The target was large ribosomal subunit protein uL23 from the TACK group.

Target sequence: MRPEDAIRVIKRPLVTEKTYDPIEKQNKITFIVKEKANKKQIADAIETLYEVEVQSVNTARTVYGKKAYVKLAPASSAADLGSRLGLV

Starting minibinder sequence: SLEERIKAMVEELVKMGLSPLSAKMKYYTAAISILIEAEEAGYEEDDIVKLLMEGMEDLERLLNQ

The predicted pose of the binder on its target:
Amino acid sequence: MRPEDAIRVIKRPLVTEKTYDPIEKQNKITFIVKEKANKKQIADAIETLYEVEVQSVNTARTVYGKKAYVKLAPASSAADLGSRLGLV
Amino acid sequence: SLEERIKAMVEELVKMGLSPLSAKMKYYTAAISILIEAEEAGYEEDDIVKLLMEGMEDLERLLNQ
């Protein structure tokens, strides 16, 4: 996926009281994404923008938009990514 | 203007002395926010994306100096 396509998919990182522990304990980081983005587009976009390997994506609809729970593969660290993004 | 905002962001990231990887990650995170705000202000998405990718090229050029 090209970077110019990837920046259209992701709307913002999401940090709440509930997203903090998954970063450390489950290697998961949370984003708000475009409503029409599917799991593959989300995974590809995160890998393209942040140079990490995504293991899986789960999505949920919320009042704030489409939420994506992005689990990173063991070779990648959600804690490191969160630190580089200024989330933790 | 949008172009001036992107230029200012590039200059700020260069000043921070970050690794190229960290600078690019911060750029893309800010770019996502800029895209949403500019689209709401009435700019065409393709025009915004073009300016943001030109800004990334500028960032990469300045980081390699």

All structures here were modeled, and every effect on binding is a prediction drawn from them rather than a measurement.

Trial 1 changed the binder's tyrosine 28 to phenylalanine in helix 2, where the ring lay against target Pro3, Ile7 and Leu49. The prediction placed the variant below the starting design, which remained the reference. Phe28 touched the same residues, so the contacts did not explain why the hydroxyl mattered.

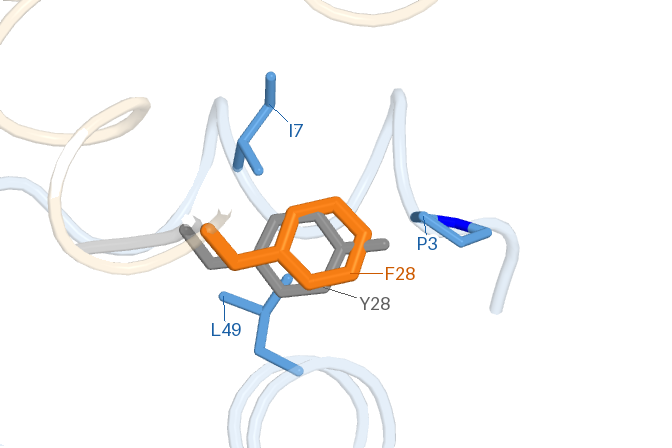
Tyrosine 28 to phenylalanine, with the old side chain in gray, the new one in orange, and target Pro3, Ile7 and Leu49 in blue. The close-ups each come from a single predicted structure, whose polar contacts are dashed; the discussion ignores those that don't recur across predictions.

Trial 2 made four replacements in helix 2: lysine 26 to isoleucine, threonine 29 to methionine, isoleucine 32 to aspartate and leucine 35 to valine. Lys26 had grazed target Arg84, while Thr29 touched target Pro13 and hydrogen-bonded to Tyr50. Ile32 had rested against target Ile7, Ile10 and Lys11, and Leu35 against Arg8. Predicted binding was severely impaired. No reliable pose emerged. A charge beside the target's isoleucines was a plausible cause, though no replacement was isolated.

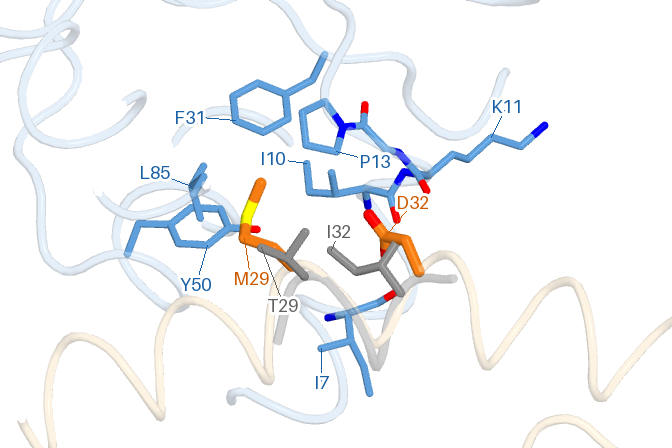
Isoleucine 32 to aspartate and threonine 29 to methionine, overlaid on the reference pose near target Ile7, Ile10, Pro13 and Tyr50.

Trial 3 changed only isoleucine 32 to lysine, at the contact with target Ile7, Ile10 and Lys11. This badly hurt modeled binding. The binder could not be placed with confidence, probably because this largely nonpolar patch could not repay the cost of stripping water from a charged group.

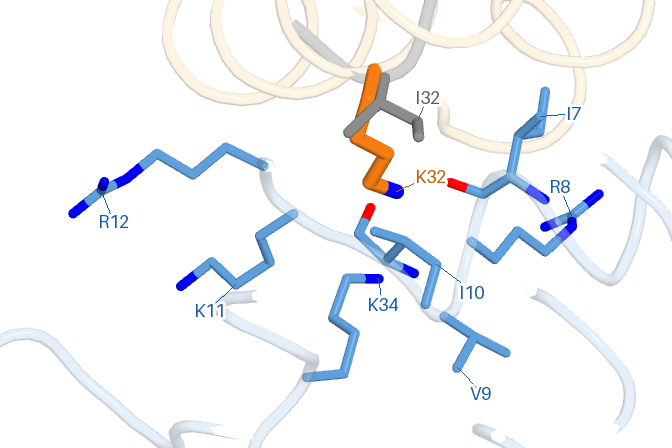
Isoleucine 32 to lysine, overlaid on the reference pose near target Ile7, Ile10 and Lys11.

Trial 4 combined leucine 21 to phenylalanine, serine 22 to aspartate, isoleucine 32 to glutamate and, in helix 3, glutamate 45 to aspartate. Leu21 had touched target Glu51 and Arg84, and Ser22 had hydrogen-bonded to that arginine. Ile32 had covered the nonpolar patch, while Glu45 formed salt bridges with target Arg8 and Lys34. Computed binding strength shrank sharply. There was no dependable pose to inspect. Charge at position 32 was again a suspect, but the other replacements may have contributed.

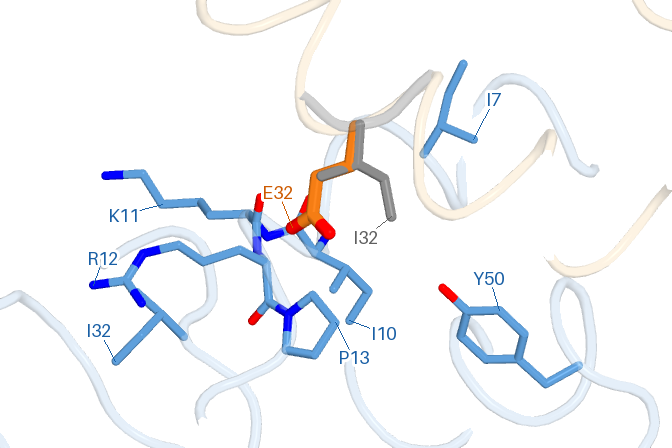
Isoleucine 32 to glutamate, overlaid on the reference pose near target Ile7, Ile10 and Lys11.

Trial 5 changed serine 19 to phenylalanine, tyrosine 28 to phenylalanine, isoleucine 32 to glutamine and valine 49 to aspartate. Ser19, in a loop, had just reached target Arg84. Tyr28, Ile32 and Val49 had all met target Ile7, with Val49 also touching target Glu4 and Arg8 from helix 3. According to the prediction, the variant bound far worse than the reference. Its placement was uncertain, but polar groups at positions 32 and 49 may have spoiled the hydrophobic cover over target Ile7.

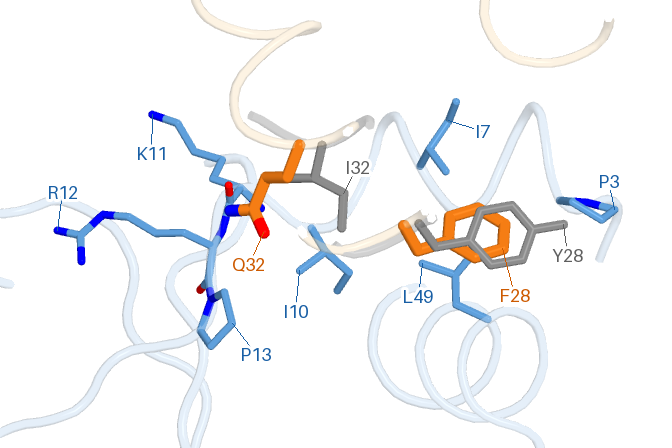
Isoleucine 32 to glutamine and tyrosine 28 to phenylalanine, overlaid on the reference pose near target Pro3, Ile7, Ile10 and Leu49.

Trial 6 changed glutamate 45 to histidine, where the acid had paired with target Arg8 and Lys34. Relative to the reference, this made a much poorer predicted binder. No trustworthy pose was found. Histidine is mostly uncharged near neutral pH and presumably could not sustain the salt bridges.

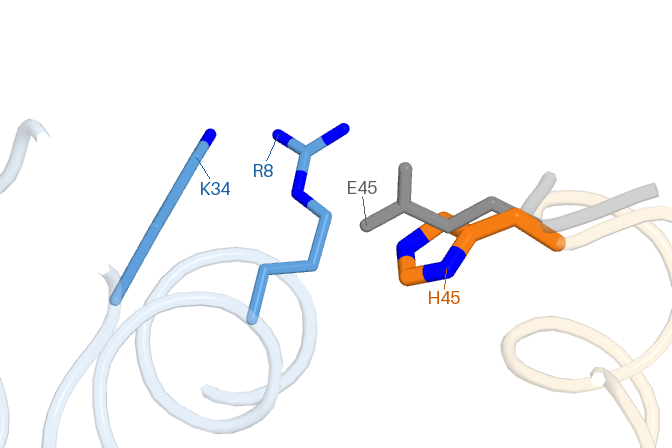
Glutamate 45 to histidine, with target Arg8 and Lys34.

Trial 7 combined leucine 21 to tryptophan, threonine 29 to leucine, aspartate 46 to tryptophan and methionine 53 to tryptophan. Leu21 had contacted target Glu51 and Arg84, and Thr29 target Pro13 and Tyr50. In helix 3, Asp46 had formed a salt bridge with target Arg8, while Met53 lay on target Pro3 and Glu4. The prediction put the variant far below the reference. Without a credible pose, added bulk and lost polar bonds could not be separated as causes.

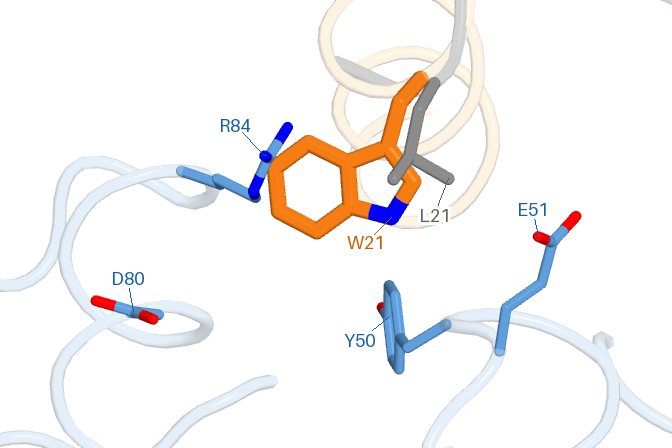
Leucine 21 to tryptophan, overlaid on the reference pose near target Glu51 and Arg84.

Trial 8 changed threonine 29 to tyrosine, replacing the small residue that touched target Pro13 and hydrogen-bonded to Tyr50. Modeled binding was greatly impaired. Tyr29 kept Pro13 and reached target Leu85, hydrogen-bonding to its backbone, but lost the bond to Tyr50. Binder Ile32 also parted from target Ile7, and binder Leu35 from target Arg8, suggesting that the large ring displaced the helix.

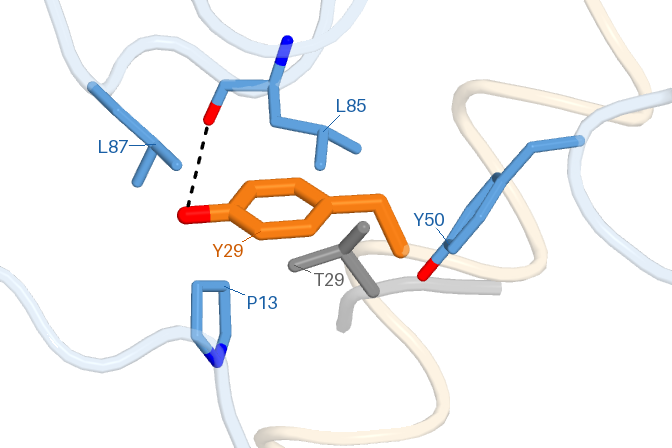
Threonine 29 to tyrosine, with target Pro13, Tyr50 and Leu85.

Trial 9 changed methionine 25 to glutamine in helix 2, where it had lain against target Tyr50, Leu81 and Arg84. The replacement helped predicted binding, and this variant became the reference. Gln25 stayed against Tyr50 and Leu81 and added a hydrogen bond to the Tyr50 backbone. Its amide probably satisfied a polar group while preserving much of methionine's reach.

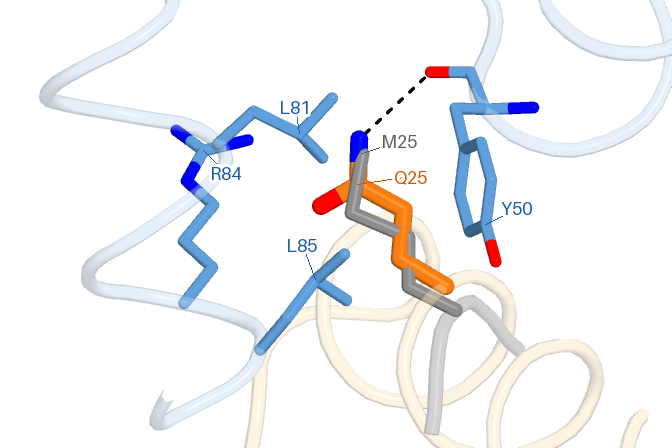
Methionine 25 to glutamine, with target Tyr50, Leu81 and Arg84.

Trial 10 changed the binder's glutamate 4 to aspartate, serine 22 to glutamate, isoleucine 36 to threonine and leucine 62 to lysine. Glu4 in helix 1 and Leu62 in helix 3 had no lasting target contact. In helix 2, Ser22 now only brushed target Arg84, and Ile36 leaned on target Lys11. Computed binding strength grew, and all four replacements entered the reference. Glu22 settled against Arg84, Thr36 hydrogen-bonded to the Lys11 backbone, and binder Leu35 gained contact with target Ile7. Asp4 and Lys62 stayed out of the interface. The new bond and an acid near arginine were plausible contributors, though neither was tested alone.

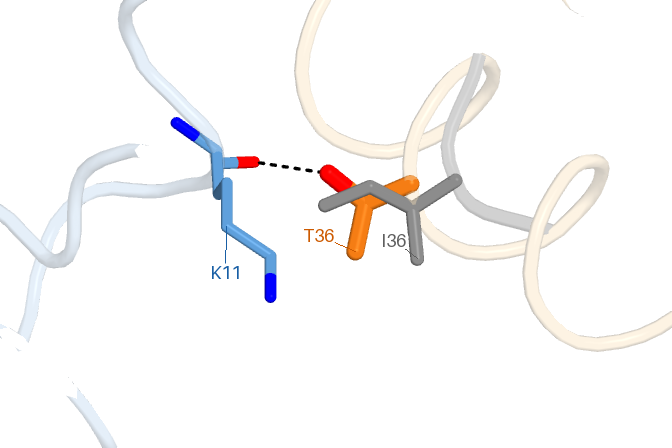
Isoleucine 36 to threonine, with target Lys11.

Trial 11 changed tyrosine 27 to phenylalanine, at a helix 2 position with no consistent target contact. The variant was predicted to bind worse than the reference. Phe27 made no such contact either, leaving the loss unexplained.

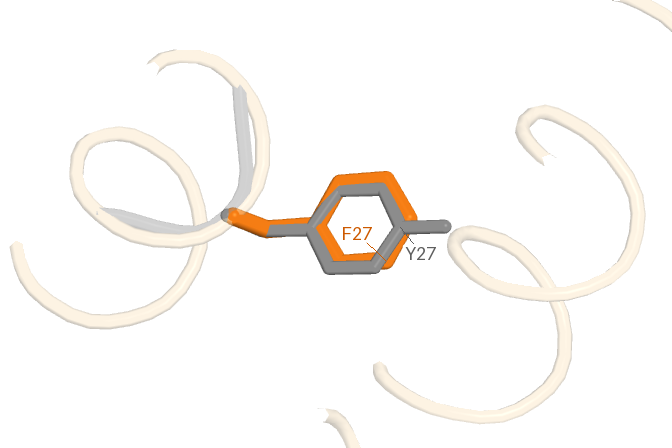
Tyrosine 27 to phenylalanine, with no target residue near enough to draw.

Trial 12 changed leucine 18 to phenylalanine, at a loop position that did not regularly meet the target. This made a roughly equivalent predicted binder, and the reference kept Leu18. Phe18 also stayed off the interface, which probably explained the tolerance.

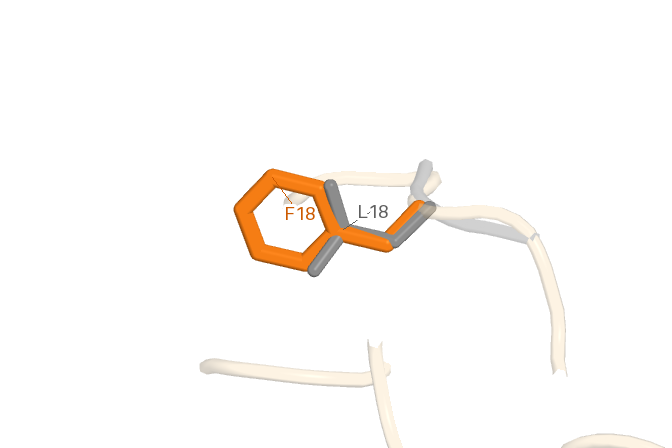
Leucine 18 to phenylalanine, with no target residue near enough to draw.

Trial 13 changed serine 33 to isoleucine in helix 2, where it had only skimmed target Lys11 and Arg12. The prediction placed the variant above the reference, and it was carried forward. Ile33 nestled against target Arg12 and Pro13, while binder Glu39 gained a salt bridge with target Lys34. The larger nonpolar side chain likely covered surface that serine had left open.

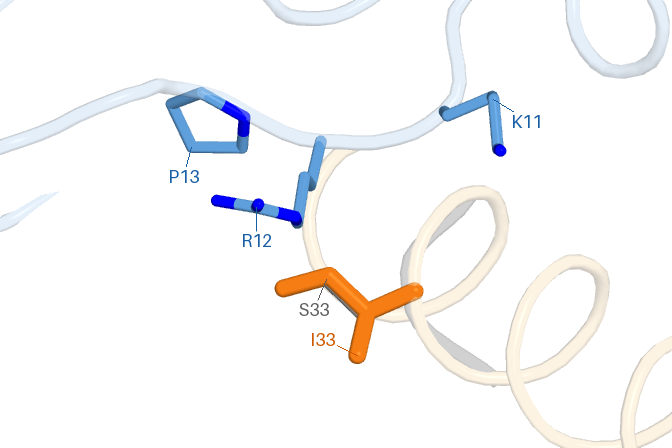
Serine 33 to isoleucine, with target Lys11, Arg12 and Pro13.

Trial 14 combined lysine 26 to arginine, isoleucine 32 to threonine, glutamate 44 to serine and lysine 50 to arginine. By now, Lys26 hydrogen-bonded to the backbone of target Arg84, and Ile32 touched target Ile7, Ile10, Lys11 and Arg12. Glu44 in a loop and Lys50 in helix 3 had no stable target contact. Predicted binding was impaired. Arg26 kept its bond and reached target Leu85, while Thr32 lost Arg12 but bonded to the Lys11 backbone. Ser44 and Arg50 remained uninvolved. Binder Leu21 lost target Glu51, and binder Tyr28 lost target Ile7. Less nonpolar bulk at position 32 was one possible cause among the replacements.

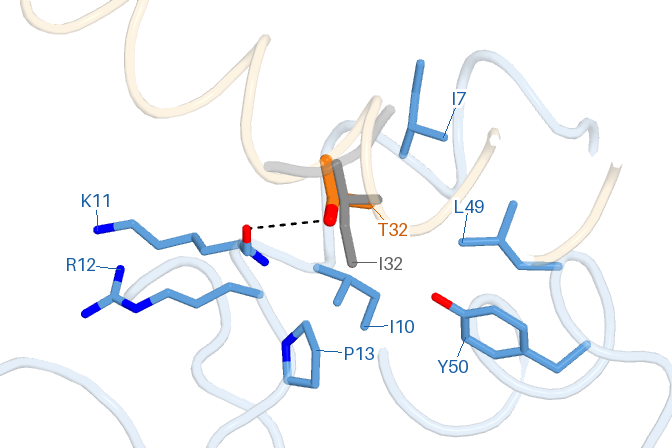
Isoleucine 32 to threonine, with target Ile7, Ile10, Lys11 and Arg12.

Trial 15 changed isoleucine 32 to tyrosine, at the same contact with target Ile7, Ile10, Lys11 and Arg12. It hurt modeled binding severely. Tyr32 lay against target Arg12 and Pro13 instead. Binder Thr29 lost target Pro13 and Tyr50, and binder Ile33 lost target Arg12, suggesting that the ring was too large and disturbed its neighbors.

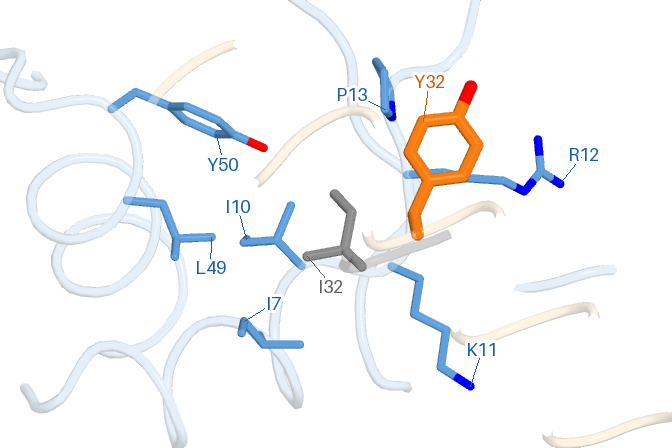
Isoleucine 32 to tyrosine, with target Ile7, Ile10, Arg12, Pro13 and Tyr50.

Trial 16 changed isoleucine 33 to arginine, where it had covered target Arg12 and Pro13. Expected binding strength shrank. Arg33 only grazed target Lys11 and Arg12, so lost packing and repulsion between like charges were both likely reasons.

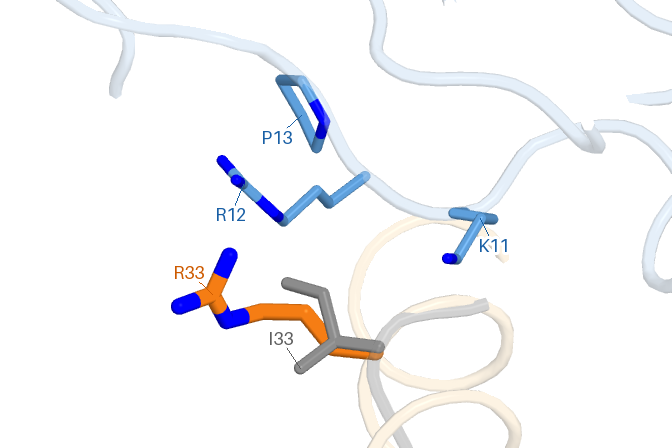
Isoleucine 33 to arginine, with target Lys11, Arg12 and Pro13.

Trial 17 changed isoleucine 32 to glutamine, this time alone, on the patch around target Ile7 and Ile10. According to the prediction, the variant bound far worse than the reference. Gln32 hydrogen-bonded to target Tyr50 and the Ile10 backbone but gave up Ile7 and Arg12. Although binder Gln25 gained packing against target Arg84, binder Tyr28, Thr29 and Ile33 lost their links to target Pro3, Tyr50 and Arg12, respectively. The new bonds apparently could not make up for the disrupted fit.

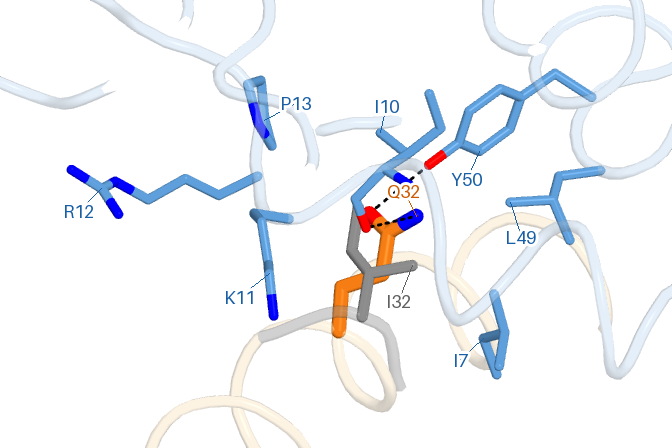
Isoleucine 32 to glutamine, with target Ile7, Ile10, Lys11 and Tyr50.

Trial 18 changed isoleucine 32 to leucine, offering an isomer to target Ile7, Ile10, Lys11 and Arg12. Relative to the reference, this made a poorer predicted binder. Leu32 kept all but Arg12, which binder Ile33 also lost, and binder Thr36 separated from target Lys11. Since the isomers are similarly hydrophobic, the position of the branch probably mattered.

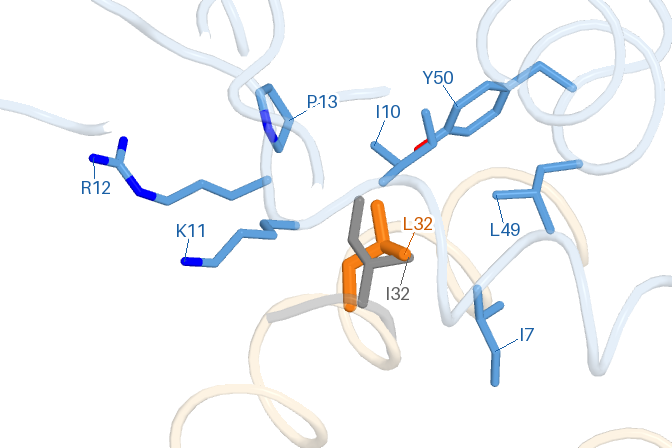
Isoleucine 32 to leucine, with target Ile7, Ile10, Lys11 and Arg12.

The best design overall came from trial 13, with a confidently modeled interface and far better predicted binding than the start. It carried glutamate 4 to aspartate, serine 22 to glutamate, methionine 25 to glutamine, serine 33 to isoleucine, isoleucine 36 to threonine and leucine 62 to lysine.

Final sequence: SLEDRIKAMVEELVKMGLSPLEAKQKYYTAAIIILTEAEEAGYEEDDIVKLLMEGMEDLERKLNQ

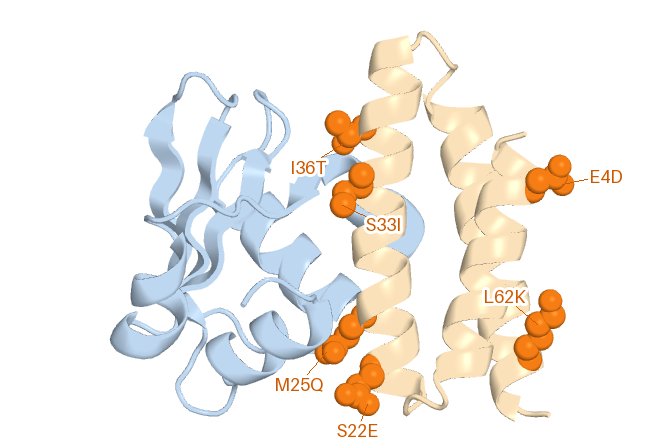
The final complex, with the target in pale blue, the binder in pale orange and side chains that differ from the start as orange spheres.

The predictions favored a closely fitted nonpolar center on binder helix 2. Position 32 called for isoleucine against target Ile7, Ile10, Lys11 and Arg12, and position 33 for isoleucine against target Arg12 and Pro13. Binder Tyr28, Leu35, Val49, Leu52 and Met53 completed the cover around target Pro3 and Ile7, though of these only Tyr28 was tested alone.

Around that center, the predictions favored polar side chains with matching partners. Binder Gln25 and the small Thr29 hydrogen-bonded to target Tyr50, and the acidic Glu45 paired with target Arg8 and Lys34, supported by binder Asp46 and Glu39. Binder Glu22 beside target Arg84 and Thr36 on the target Lys11 backbone were favored only as part of a group.

The predictions argued most strongly against a charge, an amide or an aromatic ring at binder position 32, a bulky ring at 29 and loss of the acid at 45. They also disfavored leucine at 32, arginine at 33 and removal of the tyrosine hydroxyl at 27 or 28.